# Side-chain changes in a minibinder for an SseB N-terminal domain protein

A site built largely from β-strands poses a double chemical problem: a partner must satisfy the backbone groups it covers while fitting side chains that range from greasy to charged. Here the target was the SseB protein N-terminal domain-containing protein from an unclassified Picosynechococcus, and the partner was a 94-residue minibinder. All structures and outcomes were computed rather than measured, with each mutation's effect inferred from the predicted interface.

Target sequence: MDLDQQLQVLIDQAPQDGKMPQVMAQAIAPVLKAFAQKLQSLEYYVCQSLEGDWLITTLAQQSDPQQTKTVIYGFSSLALAQQHQGSNADPSLIAVPLPVTHLLFQLFSLAAVDSLILTEAQGSLEIRRQDLQQAVQQQLLGDRPRQTPGSQWA

Starting binder sequence: MKKILLIIIEHHLRPDDGGRESLAKIIFEFEDGSWVEAHFPFQKEEPYLPKEAIIRYFDENGNLLKEDRYVFEEPLTSEEAFEFSLRWVEENVR

Here is the predicted structure of the unmutated complex.
């Protein structure tokens, strides 16, 4: 699935409350696309239980235990995901491929998670939930003051 | 006890159930590169709290030095699981 197809699935699945489909299509989806276009893969593997629970990781340094960071890891291949699990893999966890825009949407939606750490063959990069939220907020502000059809975002 | 450099805590997160979390693993990394992993097998039924622990101690090269297994009469809260794991480290890591 290309990015537009992935995003259309998210739009179609938005709560039918009279507001969320428009917010998804006009603010959230364009931001997810912009972030996804900077990445090398259309899908990433994440660790989940067979019940669909996500594995999240909280990091704390003993020197500053009140400063924590909670992340989800995503991997551009199954092999990278398996390497991360190591020799002591938990048999209740599986690596599941997800469309990149769906993974970014989960980061945007999950208050418990601070960042997504995406590992490619060449290295890892961090996408902060706060950056996604700030970009969506800016998209909403840019749309609110003016209803100019189609021309403002070329 | 060796000086702990980093503590890593992994949880299962169920996004469709209001973001319910259940503890999966606690990792203690020490200054010398050795580490302890306390694994809590997934519990898919309420109260979603650990009933077992498997605690493994590895040297800096990844060789297993010690492994203990526990089954609890009562499920542990996350705080109890952390305290249990830290006590294990205090008693078993030199």

## The binder's first strand

The first design carried L6->Y in the binder's first strand. The starting binder had no reliable placement on the target, so L6 had no assignable partners. By the model's reckoning, the variant was about as good a binder as the running best, the starting sequence. The larger, aromatic side chain left the docking unresolved and was not kept.

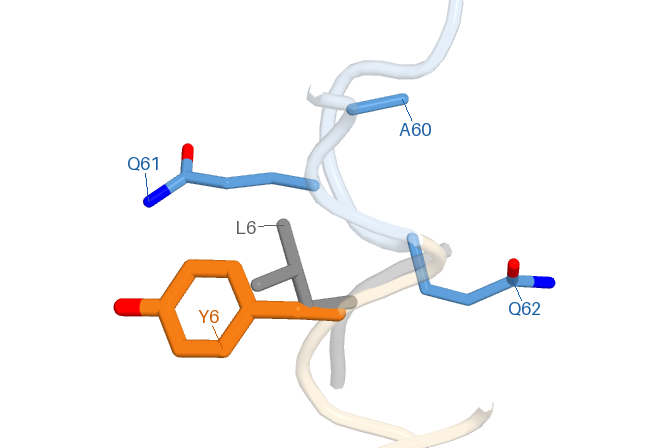
Binder mutation L6->Y, with the old side chain in gray, the new one in orange and target residues A60, Q61 and Q62 in blue. In every panel, a dashed line is a polar contact in that particular model; a bond that most other predictions lack is treated as absent in the text.

L6->I replaced the same leucine with its β-branched isomer. Predicted binding was flat against the running best. Isoleucine generally suits strands, but the binder's position remained uncertain.

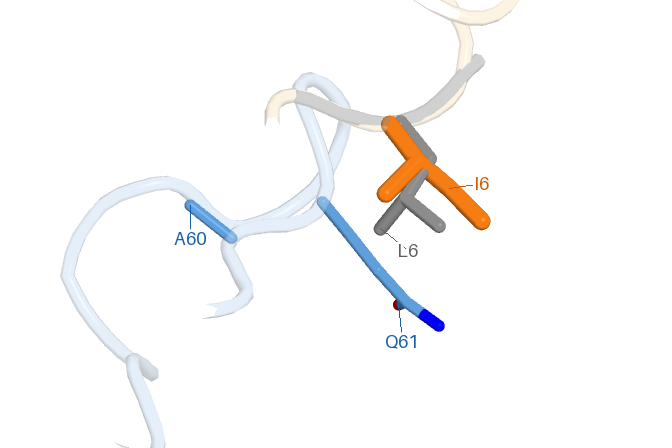
Binder mutation L6->I with target A60 and Q61.

Next came I7->M, at a binder isoleucine that also lacked defined contacts. The variant was expected to bind on par with the running best. The more flexible methionine brought no settled arrangement.

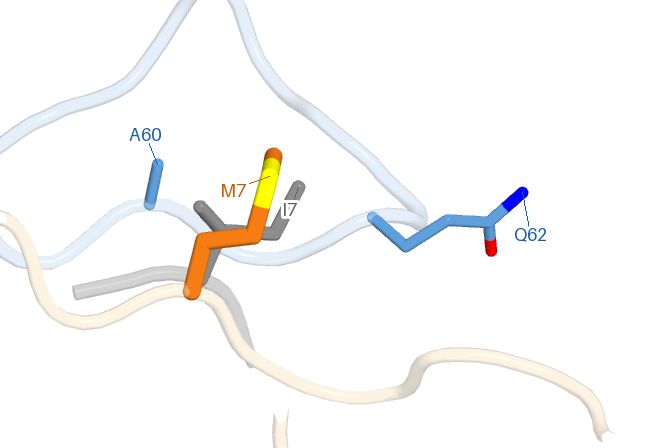
Binder mutation I7->M with target A60 and Q62.

E10->Y exchanged an acid farther along the binder strand, its partners unknown, for an aromatic ring. The model judged this a weaker binder than the running best. Neither version docked convincingly, so contacts could not explain the loss.

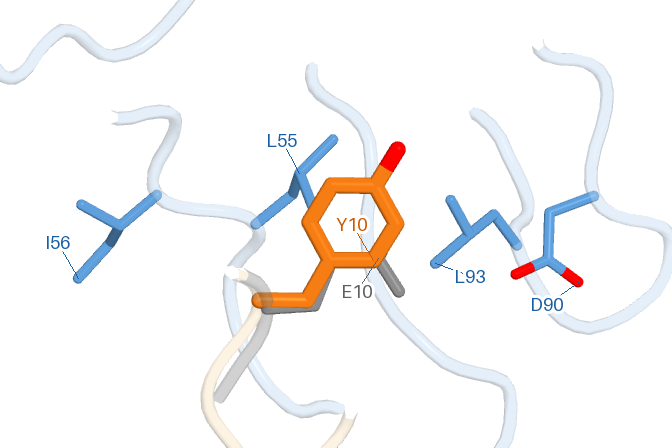
Binder mutation E10->Y, with the old binder laid onto the new pose beside target L55, I56, D90 and L93.

## The loop at position 42 and the ends of the first strand

F42->A removed the ring from a binder loop residue with no established target partner. Computed binding stayed level with the running best. The complex was still ill defined, and the ring seemed to have contributed little.

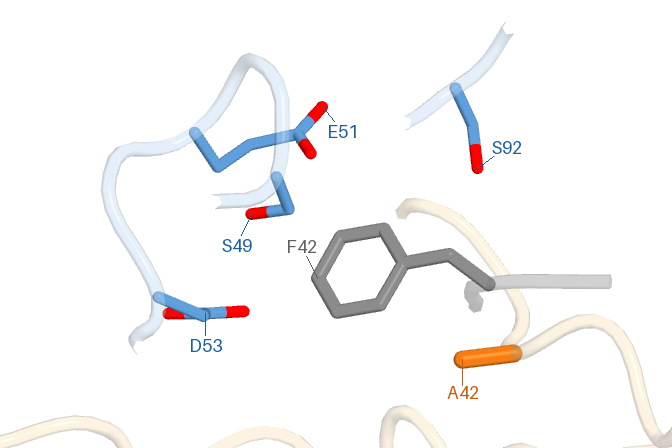
Binder mutation F42->A with target S49, E51, D53 and S92.

At the end of the binder's first strand, R14->I put a hydrocarbon in place of a positive side chain whose contacts were undetermined. Weaker binding than the running best was expected. The charge may have mattered, though there was no trustworthy geometry to show how.

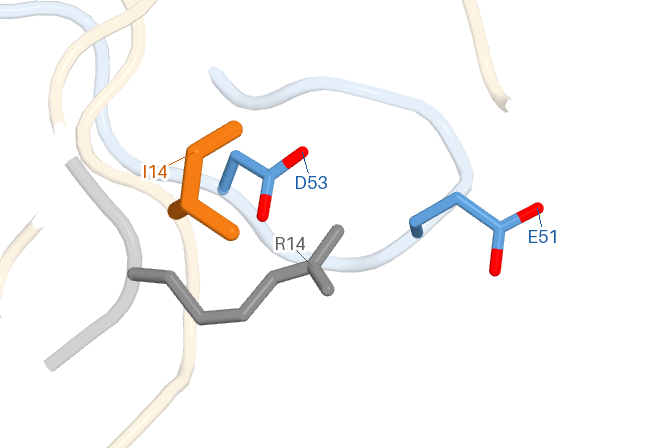
Binder mutation R14->I with target E51 and D53.

L13->G stripped the side chain from the neighboring binder residue, likewise unplaced. As the model saw it, this variant bound more weakly than the running best. Its placement stayed doubtful, leaving either lost hydrophobic surface or a looser backbone as a possible cause.

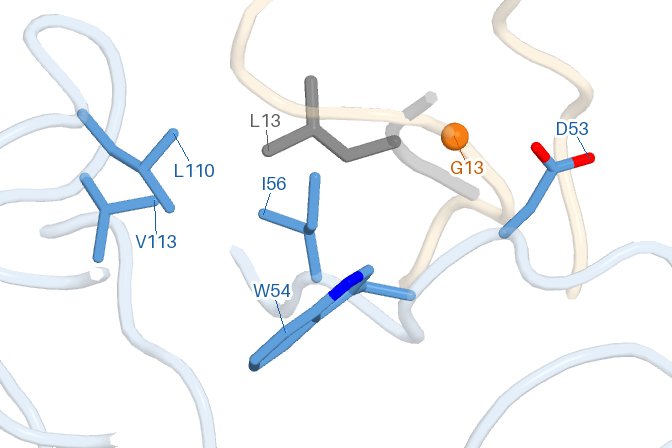
Binder mutation L13->G with target D53, W54, I56, L110 and V113.

Near the start of the strand, L5->V shortened a binder leucine with no dependable contacts. Modelled binding was essentially unchanged from the running best, and no clear binding mode emerged.

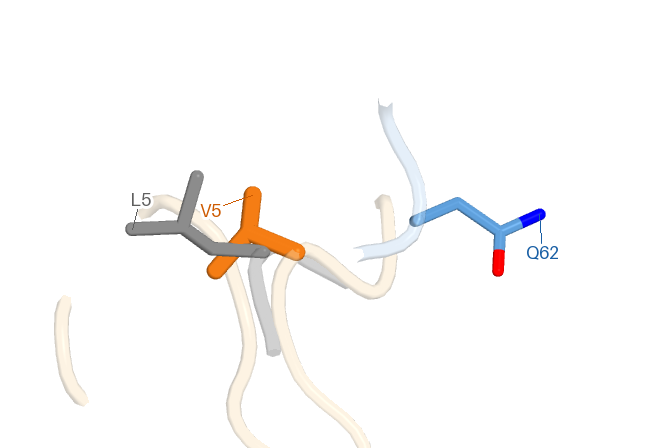
Binder mutation L5->V with target Q62.

L13->A cut the binder's unplaced L13 back to a methyl group. The prediction put it on par with the running best, again without a firm pose. Since alanine also removed most of the leucine, glycine's penalty more plausibly came from backbone flexibility. None of the mutations so far was carried forward.

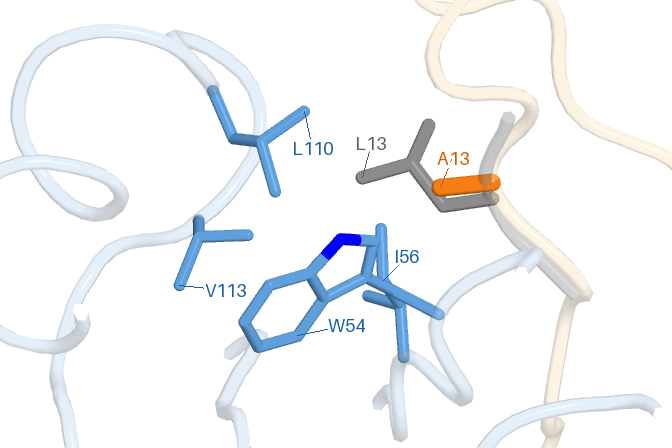
Binder mutation L13->A with target W54, I56, L110 and V113.

F42->K put a long, positive side chain in the binder loop, where phenylalanine had no defined partner. By the model's estimate, this was a stronger binder than the running best. K42 only grazed target D53. Attraction to that acidic region was a reasonable inference, since simply removing the ring with alanine had not helped, but so light a contact was thin evidence. This design became the running best.

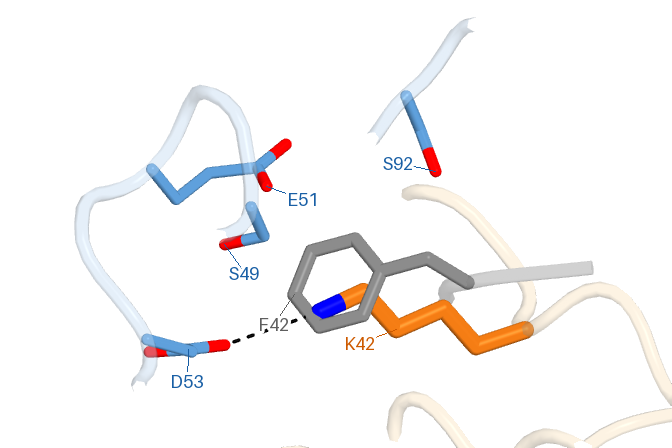
Binder mutation F42->K with target S49, E51, D53 and S92.

## The strand pairing at positions 11 and 12

With K42 in place, the next design added H11->R. Binder H11 had rested against target I56 and shared a backbone hydrogen bond with it. Predicted binding rose sharply over the running best. R11 preserved both interactions and added a hydrogen bond to target T58. Arginine's reach and hydrogen-bond donors probably helped secure the alignment of the paired strands, and the mutation was kept.

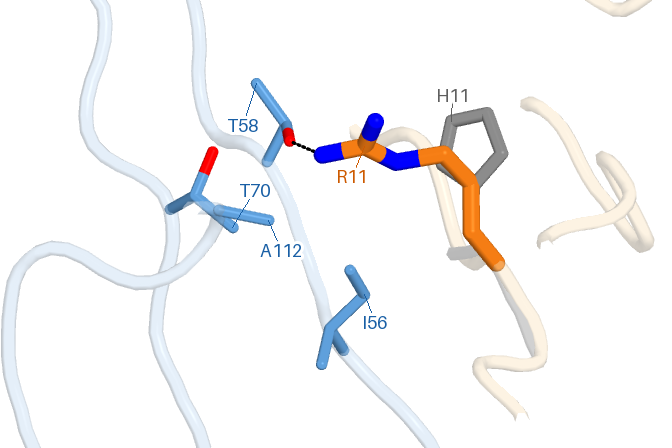
Binder mutation H11->R with target I56, T58, T70 and A112.

H12->W enlarged the adjacent binder residue, which had lain against target D53 and L93. The variant was expected to bind far more strongly than the running best. W12 retained those partners and spread onto target Q48, S49, L55 and S92. Elsewhere, binder K42 gained contact with target S49 and a salt bridge to target E51.

The broad indole ring likely suited this mixed patch because it could cover leucine surface while lying comfortably beside polar groups. It may also have seated the binder so that the loop engaged better. W12 joined R11 and K42 in the running best.

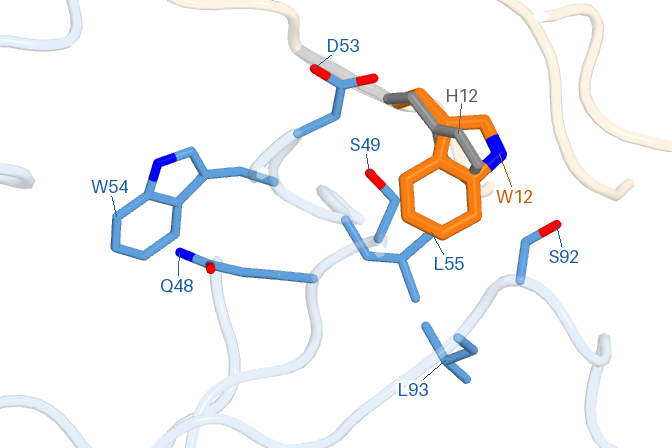
Binder mutation H12->W with target Q48, S49, D53, W54, L55, S92 and L93.

W12->L then put a smaller, aliphatic group in place of the binder ring covering that patch. The model rated it a weaker binder than the running best. L12 still met target S49, D53 and L55 but lost Q48, S92 and L93, and binder K42 came away from target S49. Hydrophobicity alone apparently could not replace the ring's breadth, so W12 stayed.

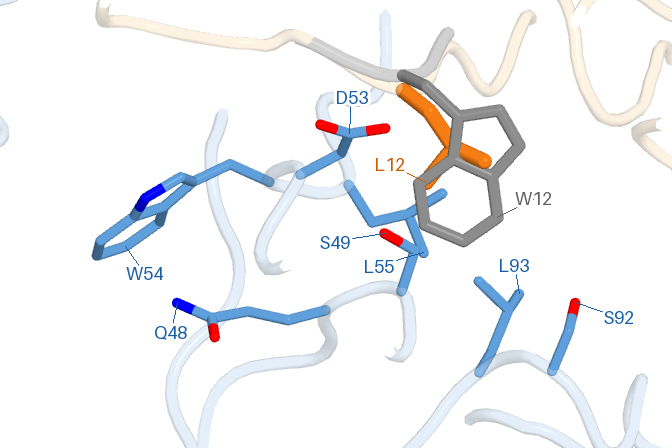
Binder mutation W12->L with target Q48, S49, D53, W54, L55, S92 and L93.

## Around target E51 and D53

K42->T shortened and neutralized the binder lysine, which by now lay against target S49, D53 and S92 and formed salt bridges with E51 and D53. Computed binding fell relative to the running best. T42 made no lasting contact with the target, presumably lacking both the length and the charge to engage the acids. Lysine was retained.

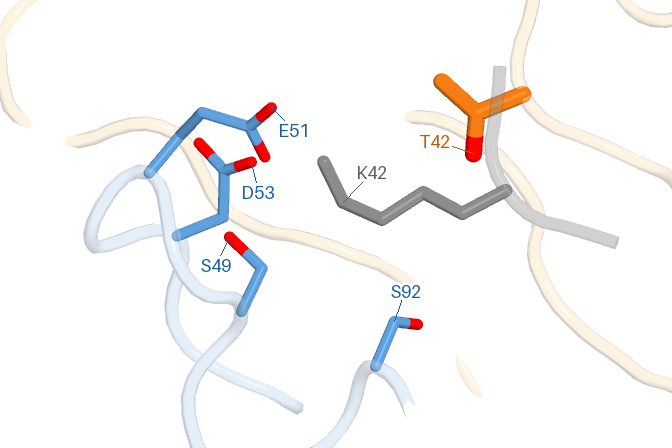
Binder mutation K42->T with target S49, E51, D53 and S92.

K44->E reversed the charge of a nearby binder loop residue that had only brushed target E51. Binding was expected to roughly match the running best. E44 sat close to the like charge of target E51, yet any repulsion seemed minor, perhaps because water screened it at the rim of the interface. The mutation was not adopted.

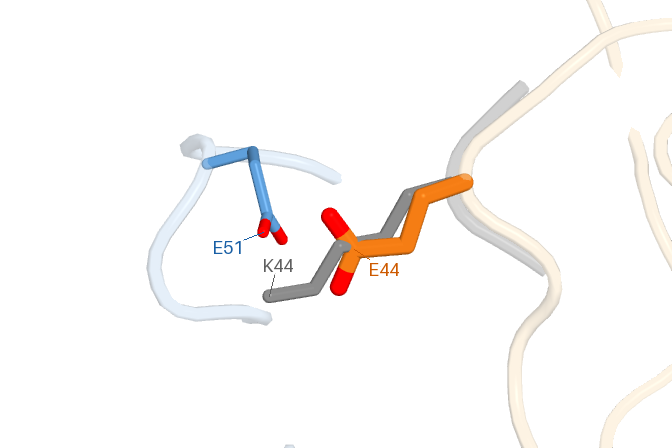
Binder mutation K44->E with target E51.

W12->Q substituted a flexible amide for the binder ring that had covered target Q48, S49, D53, L55, S92 and L93. By the model's reckoning, the variant was a far weaker binder than the running best. Q12 made only glancing contact with target S49, D53, W54, L55 and L93, and binder K42 again lost its contact with target S49. Glutamine offered neither a ring nor leucine's nonpolar bulk, which probably explained the larger loss. It was discarded.

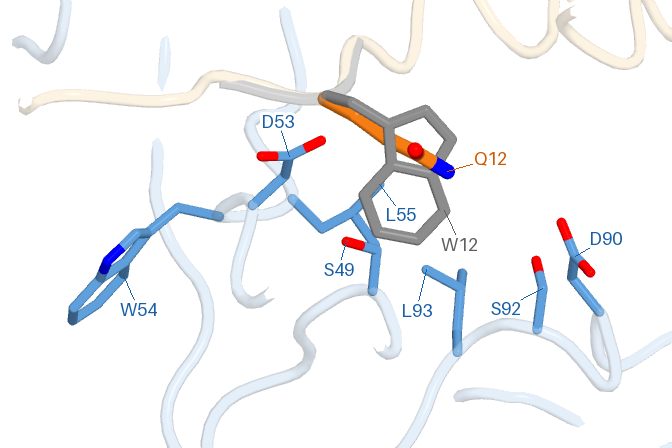
Binder mutation W12->Q with target S49, D53, W54, L55, D90, S92 and L93.

## The whole interface

The best design overall carried H11->R/H12->W/F42->K. It was predicted to bind far better than the start, with a confidently modelled interface.

Final binder sequence: MKKILLIIIERWLRPDDGGRESLAKIIFEFEDGSWVEAHFPKQKEEPYLPKEAIIRYFDENGNLLKEDRYVFEEPLTSEEAFEFSLRWVEENVR

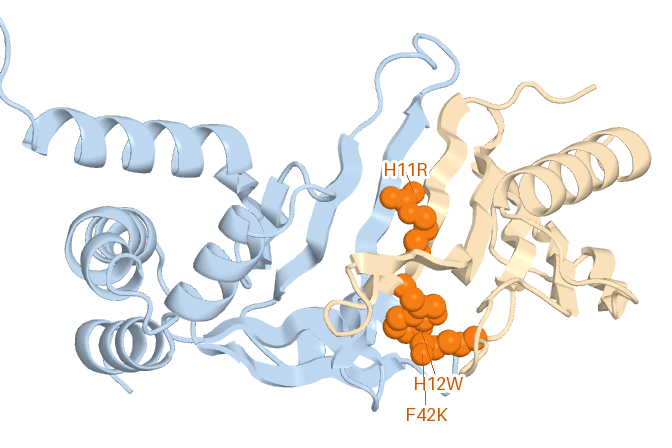
The final complex, with the target in pale blue, the binder in pale orange and the side chains that differ from the start as orange spheres.

The predictions favored a binder strand paired along the target's own. Backbone hydrogen bonds joined binder L5, I7, I9, R11 and L13 to target Q62, A60, T58, I56 and W54, respectively. Between them, binder L6, I8 and E10 rested on target Q61, L59 and L55. Binder L13 also leaned on target I56 and L110, binder P15 on target W54, and binder H39 on target D90.

On that framework, the predictions favored a long hydrogen-bond donor at binder position 11 to reach target T58, a broad aromatic ring at 12 for the patch around target L55 and L93, and a long positive side chain at 42 for target E51 and D53. They also favored keeping binder R14, which formed a salt bridge with target D53 in the final model. They disfavored leucine and especially glutamine at 12, and threonine at 42. Tyrosine at 10, glycine at 13 and isoleucine at 14 also looked worth avoiding, though these were tried only before the binder had a reliable pose.